# Substitutions in a minibinder against a Streptomyces peptidase inhibitor

The target is a peptidase inhibitor from Streptomyces.

Target sequence: MKRVRALRTKVGLISGATVFAGLGLGVTAAPAQAAAYSCPSGSICFYTKDDGGGDRCAWDGDDKDWRNGAIKCSWSADKKVRSVYNNGTSGKAVVYYNDSDYKDRKGCTTKGKKGNLAGTYTLRSHKWVNGC

Starting binder: SKEELKEEFKKILLEEIERIYEKIKGVKGVRFVRVIQWNFVDNHGGSLKGYRKYMKEVEKYLTPEERKVNKIFFKALEKIYKEFEKELKKV

This is the structural model for those sequences.
Amino acid sequence: MKRVRALRTKVGLISGATVFAGLGLGVTAAPAQAAAYSCPSGSICFYTKDDGGGDRCAWDGDDKDWRNGAIKCSWSADKKVRSVYNNGTSGKAVVYYNDSDYKDRKGCTTKGKKGNLAGTYTLRSHKWVNGC
Amino acid sequence: SKEELKEEFKKILLEEIERIYEKIKGVKGVRFVRVIQWNFVDNHGGSLKGYRKYMKEVEKYLTPEERKVNKIFFKALEKIYKEFEKELKKV
């Protein structure tokens, strides 16, 4: 406890910001309930548990193989996907596939939608598309 | 405990990624690099050694502009990872 508080103080000095000091109330809410469906704005996110829980990976663009490249979704090799969140800003939907290179389509999620998949799938690629 | 400290380290790193992103979000390539940083931290929590290795390997997938942006994130997060390792040794 003391070490965590001391570390946060030191990090704040390193970053040159008390980002939420001027806001006050927002800081206490965000850390406490970060869990469900955490997903950077503009991204598609996939999760290993129901309701946006468990391990997660995020992408802003297409990915033909989740297991290599600049973004490697390391858990996807041995864990299945249970939920998804399209937090995209372009209006596009996302199609996701069992195999690399956009093979074996398993589903599609439109902008703004989140929820549990119809099944539990091994996924390895996805593509942003104009419509499902 | 070590586990509690590691979870707090992850939260601090994710918050720093977002803080940097918000400061430079108009710069070309920053969205892609932000997601790279986010995925590493969230999936691994990671060690300083692992972070350095991963970010070095990522460079081959980045444009020159993206490498400049990634260096901004790397410099900031590397300092935080160094502090995390000091704190972990005390546990």
């Amino acid at each position: 406890m003391k070490r965590v508080r001391a570390l946060r103080t030191k990090v704040g000095l390193i970053s040159g910001a008390t980002v939420f000091a001027g806001l006050g109330l927002g800081v206490t809410a965000a850390p406490a309930q970060a869990a469900a469906y955490s997903c950077p704005s503009g991204s598609i996110c996939f999760y290993t548990k129901d309701d946006g829980g468990g391990d997660r990976c995020a992408w802003d663009g297409d990915d033909k193989d989740w297991r290599n490249g600049a973004i490697k979704c390391s858990w996807s090799a041995d864990k299945k996907v249970r939920s998804v969140y399209n937090n995209g800003t372009s209006g596009k939907a996302v199609v996701y596939y069992n195999d690399s290179d956009y093979k074996d389509r398993k589903g599609c999620t439109t902008k703004g939608k989140k929820g549990n998949l119809a099944g539990t799938y091994t996924l390895r690629s996805h593509k942003w598309v104009n419509g499902c | 405990s070590k586990e509690e400290l590691k979870e707090e380290f992850k939260k601090i790193l994710l918050e720093e990624i977002e803080r940097i992103y918000e400061k430079i979000k108009g710069v070309k390539g920053v969205r892609f690099v932000r997601v790279i940083q986010w995925n590493f931290v969230d999936n691994h929590g990671g060690s300083l050694k692992g972070y350095r290795k991963y970010m070095k390997e990522v460079e081959k997938y980045l444009t020159p502009e993206e490498r400049k942006v990634n260096k901004i994130f790397f410099k900031a997060l590397e300092k935080i990872y160094k502090e995390f390792e000091k704190e972990l040794k005390k546990v």

Nothing here was tested at the bench: all structures and effects on binding are computed predictions.

## Contacts with the target's Gly69–Lys72 loop and Arg8

The binder mutant Ile36→Ala + Tyr54→Arg has higher predicted affinity than the starting design. Ala36, in helix 2, gives up most of the isoleucine's packing against target Ala70 and Ile71. In helix 3, Tyr54 hydrogen-bonds to the backbone of target Ala70 and Lys72, whereas Arg54 bonds to that of Gly69 and Ala70 and lies against Lys72 despite their like charges. Elsewhere, binder Arg34 gains a salt bridge to target Asp60, and binder Asn43 gains hydrogen bonds to target Ser74. Neither substitution can be credited alone, and both enter the current lead.

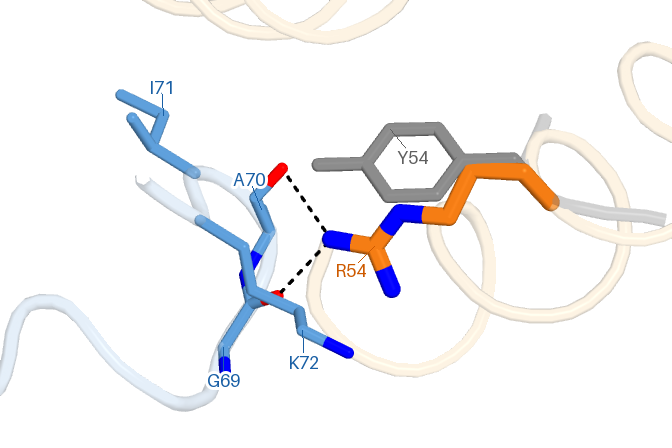
Tyr54→Arg beside target Gly69, Ala70, Ile71 and Lys72, with the old side chain gray, the new one orange and target residues blue. The close-ups each come from a single predicted structure, whose polar contacts are dashed; the text goes by what most predictions agree on, which may be fewer bonds.

Lys11→Ser, in helix 1, leaves predicted binding essentially unchanged. The lysine only grazes target Arg8 and Ala32, while the serine hydrogen-bonds to Arg8. Binder Phe9 loses its packing against target Leu7, which may offset the new bond. The current lead keeps Lys11.

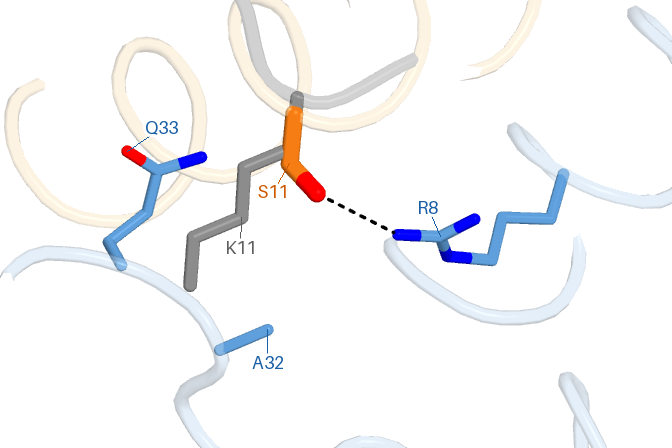
Lys11→Ser near target Arg8, Ala32 and Gln33.

With Glu15→Asp + Glu16→Asn + Arg54→Gln, predicted binding is weaker. Shortening residue 15 removes a salt bridge from helix 1 to target Arg8, and Asn16 loses a marginal contact with target Ser15. Gln54 keeps none of the arginine's bonds to the target loop. Shorter side chains may fail to reach their partners, but the cost cannot be apportioned among them. All are discarded.

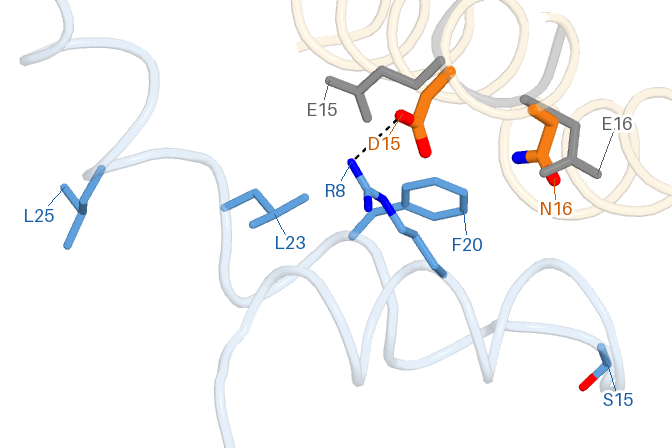
Glu15→Asp and Glu16→Asn with target Arg8, Ser15, Phe20, Leu23 and Leu25.

## Helix 2 and its flanking helices

Glu4→Gln + Arg34→Glu + Ala36→Asp is strongly disfavored by the calculation, which finds no reliable binding mode. In the current lead, Glu4 makes no lasting contact, but Arg34 pairs with target Asp60 and hydrogen-bonds to the backbone of target Ser41. Glu34 would set a negative charge against Asp60, and Asp36 would put another beside nonpolar target Ala70 and Ile71. Either could account for the loss.

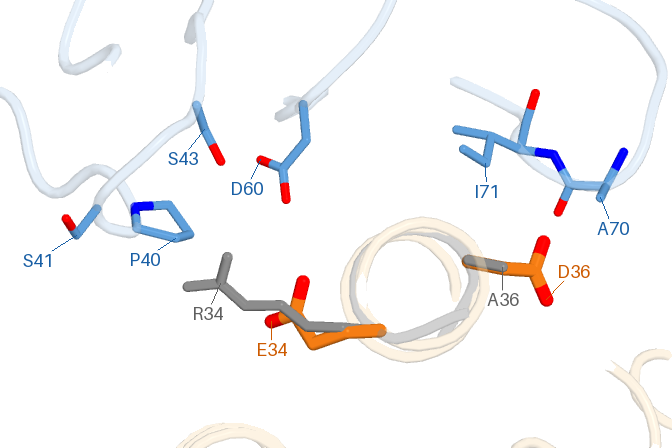
Arg34→Glu and Ala36→Asp, overlaid on the earlier pose, with target Pro40, Ser41, Ser43, Asp60, Ala70 and Ile71.

Ala36→Asn alone lowers predicted affinity. Like alanine, asparagine makes only glancing contact with target Ala70 and Ile71. Some packing is gained elsewhere, but binder Arg34 loses its salt bridge to target Asp60, and binder Asn43 its bonds to target Ser74. The larger, polar side chain may disturb how helix 2 is seated, and Ala36 stays.

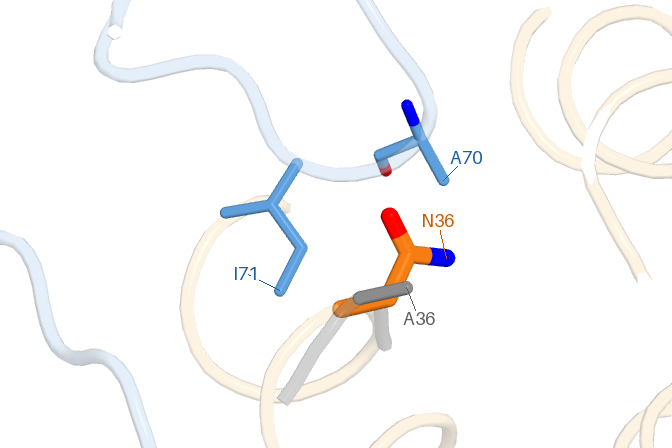
Ala36→Asn beside target Ala70 and Ile71.

The modelled interface deteriorates sharply with Arg19→Pro + Arg34→Lys + Val91→Ile, and the binder's placement becomes uncertain. Arg19 only brushes target Ser15, but proline could break helix 1. Lys34 keeps the positive charge yet lacks the guanidinium group that can engage target Asp60 and Ser41 together. Ile91 slightly enlarges the terminal residue that rests on target Arg3. The cause is not isolated.

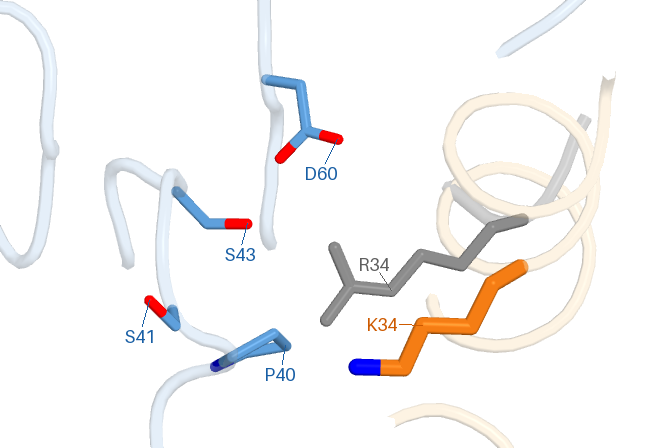
Arg34→Lys among target Pro40, Ser41, Ser43 and Asp60.

Arg19→Tyr + Tyr61→Pro + Glu83→Asp is predicted to destabilize the complex severely, leaving no dependable pose. Tyr19 replaces a side chain with little target contact, and Asp83 shortens a helix 4 residue that lies against target Ile14. Pro61 removes the ring covering target Gly69 and Ala70 and may also distort helix 3, making it a plausible contributor.

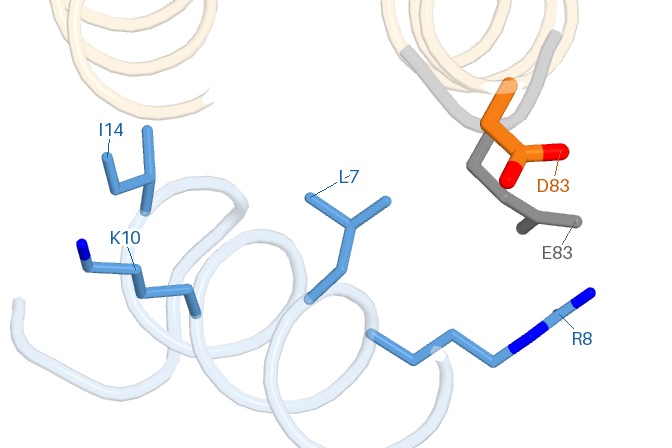
Glu83→Asp with target Leu7, Arg8, Lys10 and Ile14.

Tyr61→Lys by itself makes predicted binding far weaker, again without a credible pose. The tyrosine offers a broad, flat surface to target Gly69 and Ala70, which a flexible, charged lysine would match poorly. Since lysine is compatible with a helix, the loss of the ring probably matters in its own right, and may have contributed in the proline mutant too.

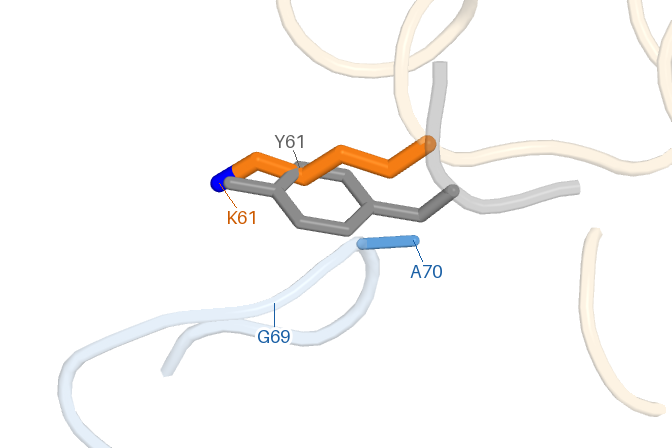
Tyr61→Lys next to target Gly69 and Ala70.

Predicted affinity is lower for Asn43→Leu. This helix 2 asparagine hydrogen-bonds to the backbone of target Arg56 and Ser74, and to the Ser74 side chain. Leucine can form none of these bonds and instead packs against target Cys57, while binder Arg54 loses contact with target Lys72. Nonpolar packing appears not to compensate for the polar network, so the current lead retains Asn43.

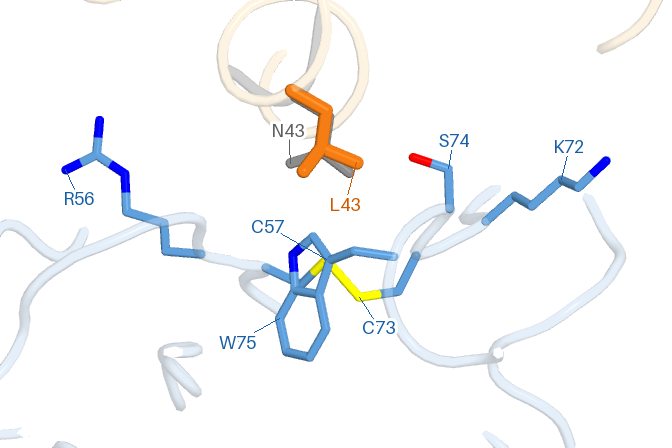
Asn43→Leu among target Arg56, Cys57, Lys72, Cys73, Ser74 and Trp75.

For Phe32→Tyr + Asn70→Phe + Phe84→Leu, predicted binding is much weaker and no trustworthy arrangement emerges. Tyr32 adds a hydroxyl to a helix 2 ring that sits on target Ala70 and Ile71, where it may lack room or a partner. In helix 4, Leu84 shrinks a side chain that contacts target Leu7. Binder Asn70 has no stable target contact, so phenylalanine there might act through the fold. These effects cannot be separated.

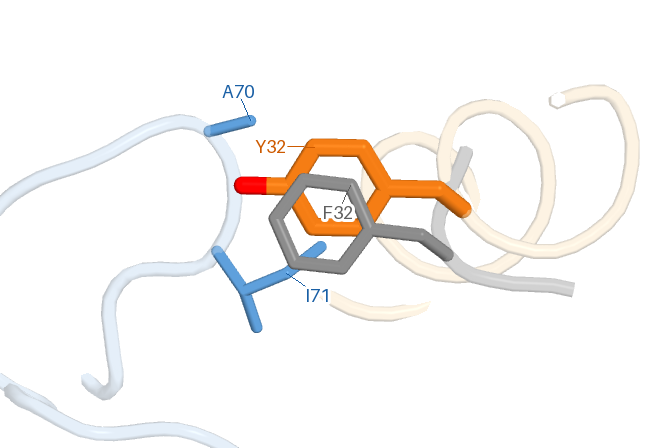
Phe32→Tyr against target Ala70 and Ile71.

## Around target Asp60

Val35→Ser, in helix 2, raises predicted affinity by a large margin. Valine packs against target Trp59, Asp60 and Ile71. Serine retains the Ile71 contact and hydrogen-bonds to the Asp60 backbone, suggesting that a small hydroxyl-bearing side chain suits this partly polar spot. Binder Asn39 also gains packing against target Cys57 and Ile71. The gain comes despite the loss of binder Arg31's salt bridge to target Asp60 and of some packing on target Leu7. Ser35 joins the current lead.

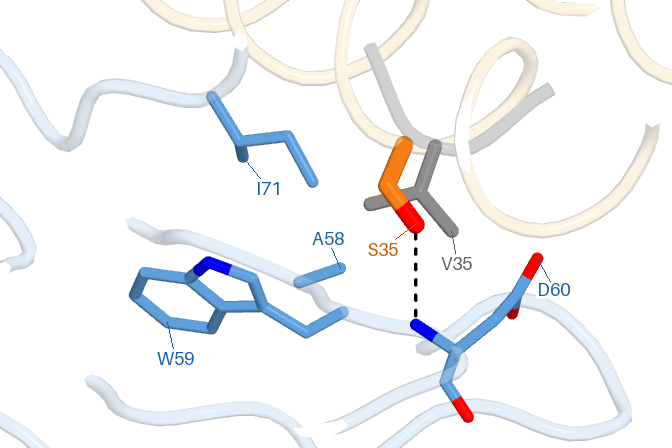
Val35→Ser with target Ala58, Trp59, Asp60 and Ile71.

The calculation is about neutral toward Ile24→Leu. Neither side chain at this binder loop position makes sustained contact with the target, and the two are similar in size and chemistry. Ile24 is retained.

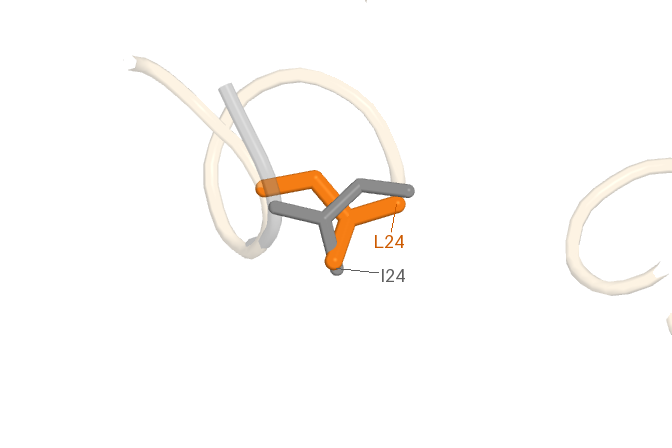
Ile24→Leu, with no target residue near enough to be drawn.

With Leu14→Gln + Ala36→Val, the modelled interface deteriorates greatly. Gln14, in helix 1, loses a faint contact with target Arg56, while Val36 packs more fully on target Ala70 and Ile71. Further along helix 2, Trp38, Asn39 and Asn43 lose contacts with the target's Arg56–Ala58 strand. Extra bulk at position 36 may hold the helix away, consistent with the asparagine result, although a polar Gln14 could also weaken the binder's fold. Neither is kept.

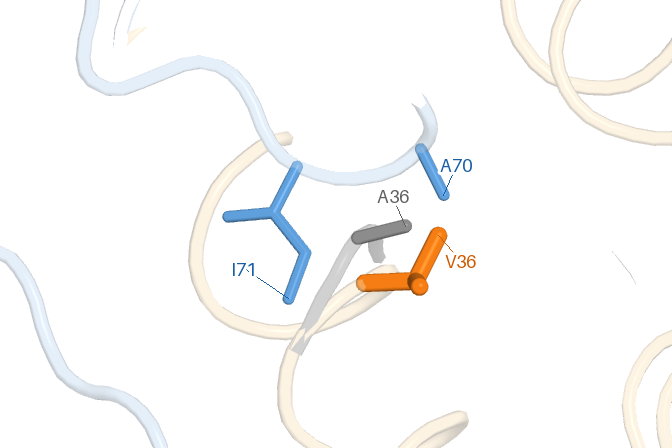
Ala36→Val beside target Ala70 and Ile71.

Arg34→Ala is strongly disfavored in the calculation, with no well-defined complex. Alanine can supply neither the salt bridge to target Asp60 nor the hydrogen bond to the target Ser41 backbone. This single substitution shows the model's dependence on Arg34, which may also explain part of the losses in the mutants carrying glutamate or lysine here.

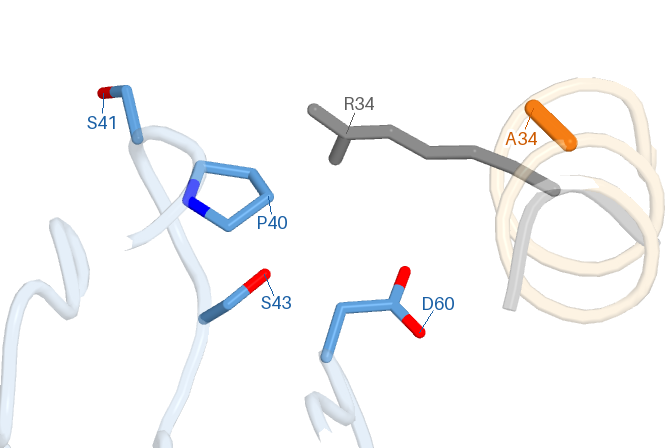
Arg34→Ala among target Pro40, Ser41, Ser43 and Asp60.

Arg31→Gly, also in helix 2, is predicted to stabilize the complex. Arginine packs on target Asp60 and hydrogen-bonds to its backbone, whereas glycine hardly reaches it, so the local contacts do not explain the gain. However, binder Asn39 acquires a bond to the backbone of target Lys72, and binder Asp42 packs against target Arg56. Removing the long side chain may let the helix settle better. Gly31 is carried forward.

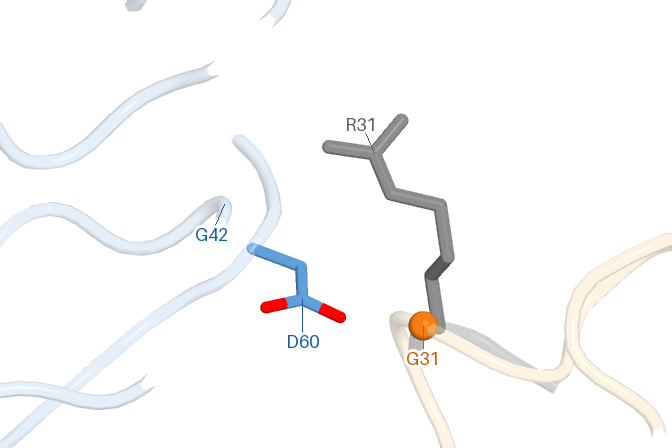
Arg31→Gly near target Gly42 and Asp60.

## The target's N-terminal helix and the Pro40 patch

Predicted binding is stronger for Phe9→Tyr + Ile12→Glu + Trp38→Phe, and the binder shifts on the target. In helix 1, residue 9 trades a light contact with target Leu7 for one with Arg3. Ile12 packs on target Leu7, Arg8 and Val11, whereas Glu12 lies against Arg3, whose charge it complements. Binder Glu8 and Glu15 lose their salt bridges to target Arg8. In helix 2, Phe38 preserves the tryptophan's packing on target Pro40, Arg56 and Ala58. The individual contributions are unresolved, and all three are adopted.

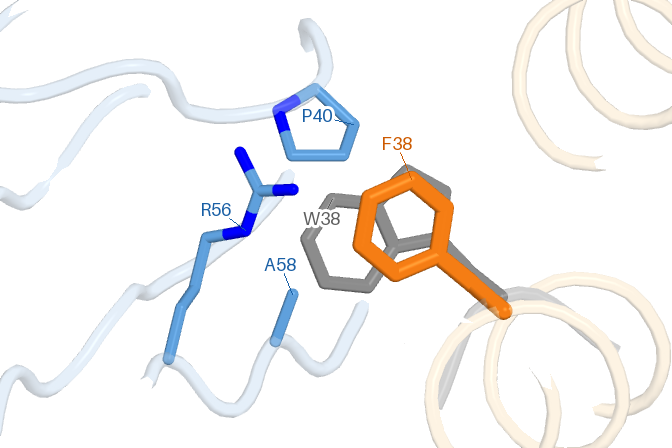
Trp38→Phe against target Pro40, Arg56 and Ala58.

## What the predictions favor

The best design carries Phe9→Tyr + Ile12→Glu + Arg31→Gly + Val35→Ser + Ile36→Ala + Trp38→Phe + Tyr54→Arg. Its predicted binding is far stronger than the starting design's, and its interface is modelled with confidence.

Best binder: SKEELKEEYKKELLEEIERIYEKIKGVKGVGFVRSAQFNFVDNHGGSLKGYRKRMKEVEKYLTPEERKVNKIFFKALEKIYKEFEKELKKV

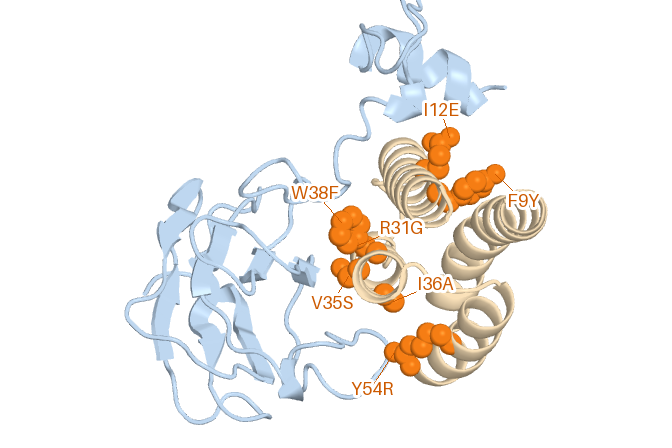
The final complex, with the target pale blue, the binder pale orange and side chains that differ from the start as orange spheres.

The predictions favor an interface carried by binder helices 2 and 3. Single substitutions support arginine at 34 for target Asp60 and Ser41, serine at 35 for the Asp60 backbone, asparagine at 43 for target Arg56 and Ser74, and tyrosine at 61 over target Gly69 and Ala70. They also favor glycine over arginine at 31 and alanine over asparagine at 36.

Other features of the modelled interface were not tested singly. Binder Phe32 covers target Ala70 and Ile71, an aromatic ring at 38 rests on target Pro40, and binder Asn39 and Arg54 bond to the target backbone. Binder Asp42 pairs with target Arg56. Contacts with the target's N-terminal helix vary between designs and offer less certain guidance.

On these predictions, a binder should avoid losing Arg34 or the ring at 61, placing a nonpolar side chain at 35 or 43, and crowding position 36. Proline within the helices is also suspect, though it appears only alongside other substitutions.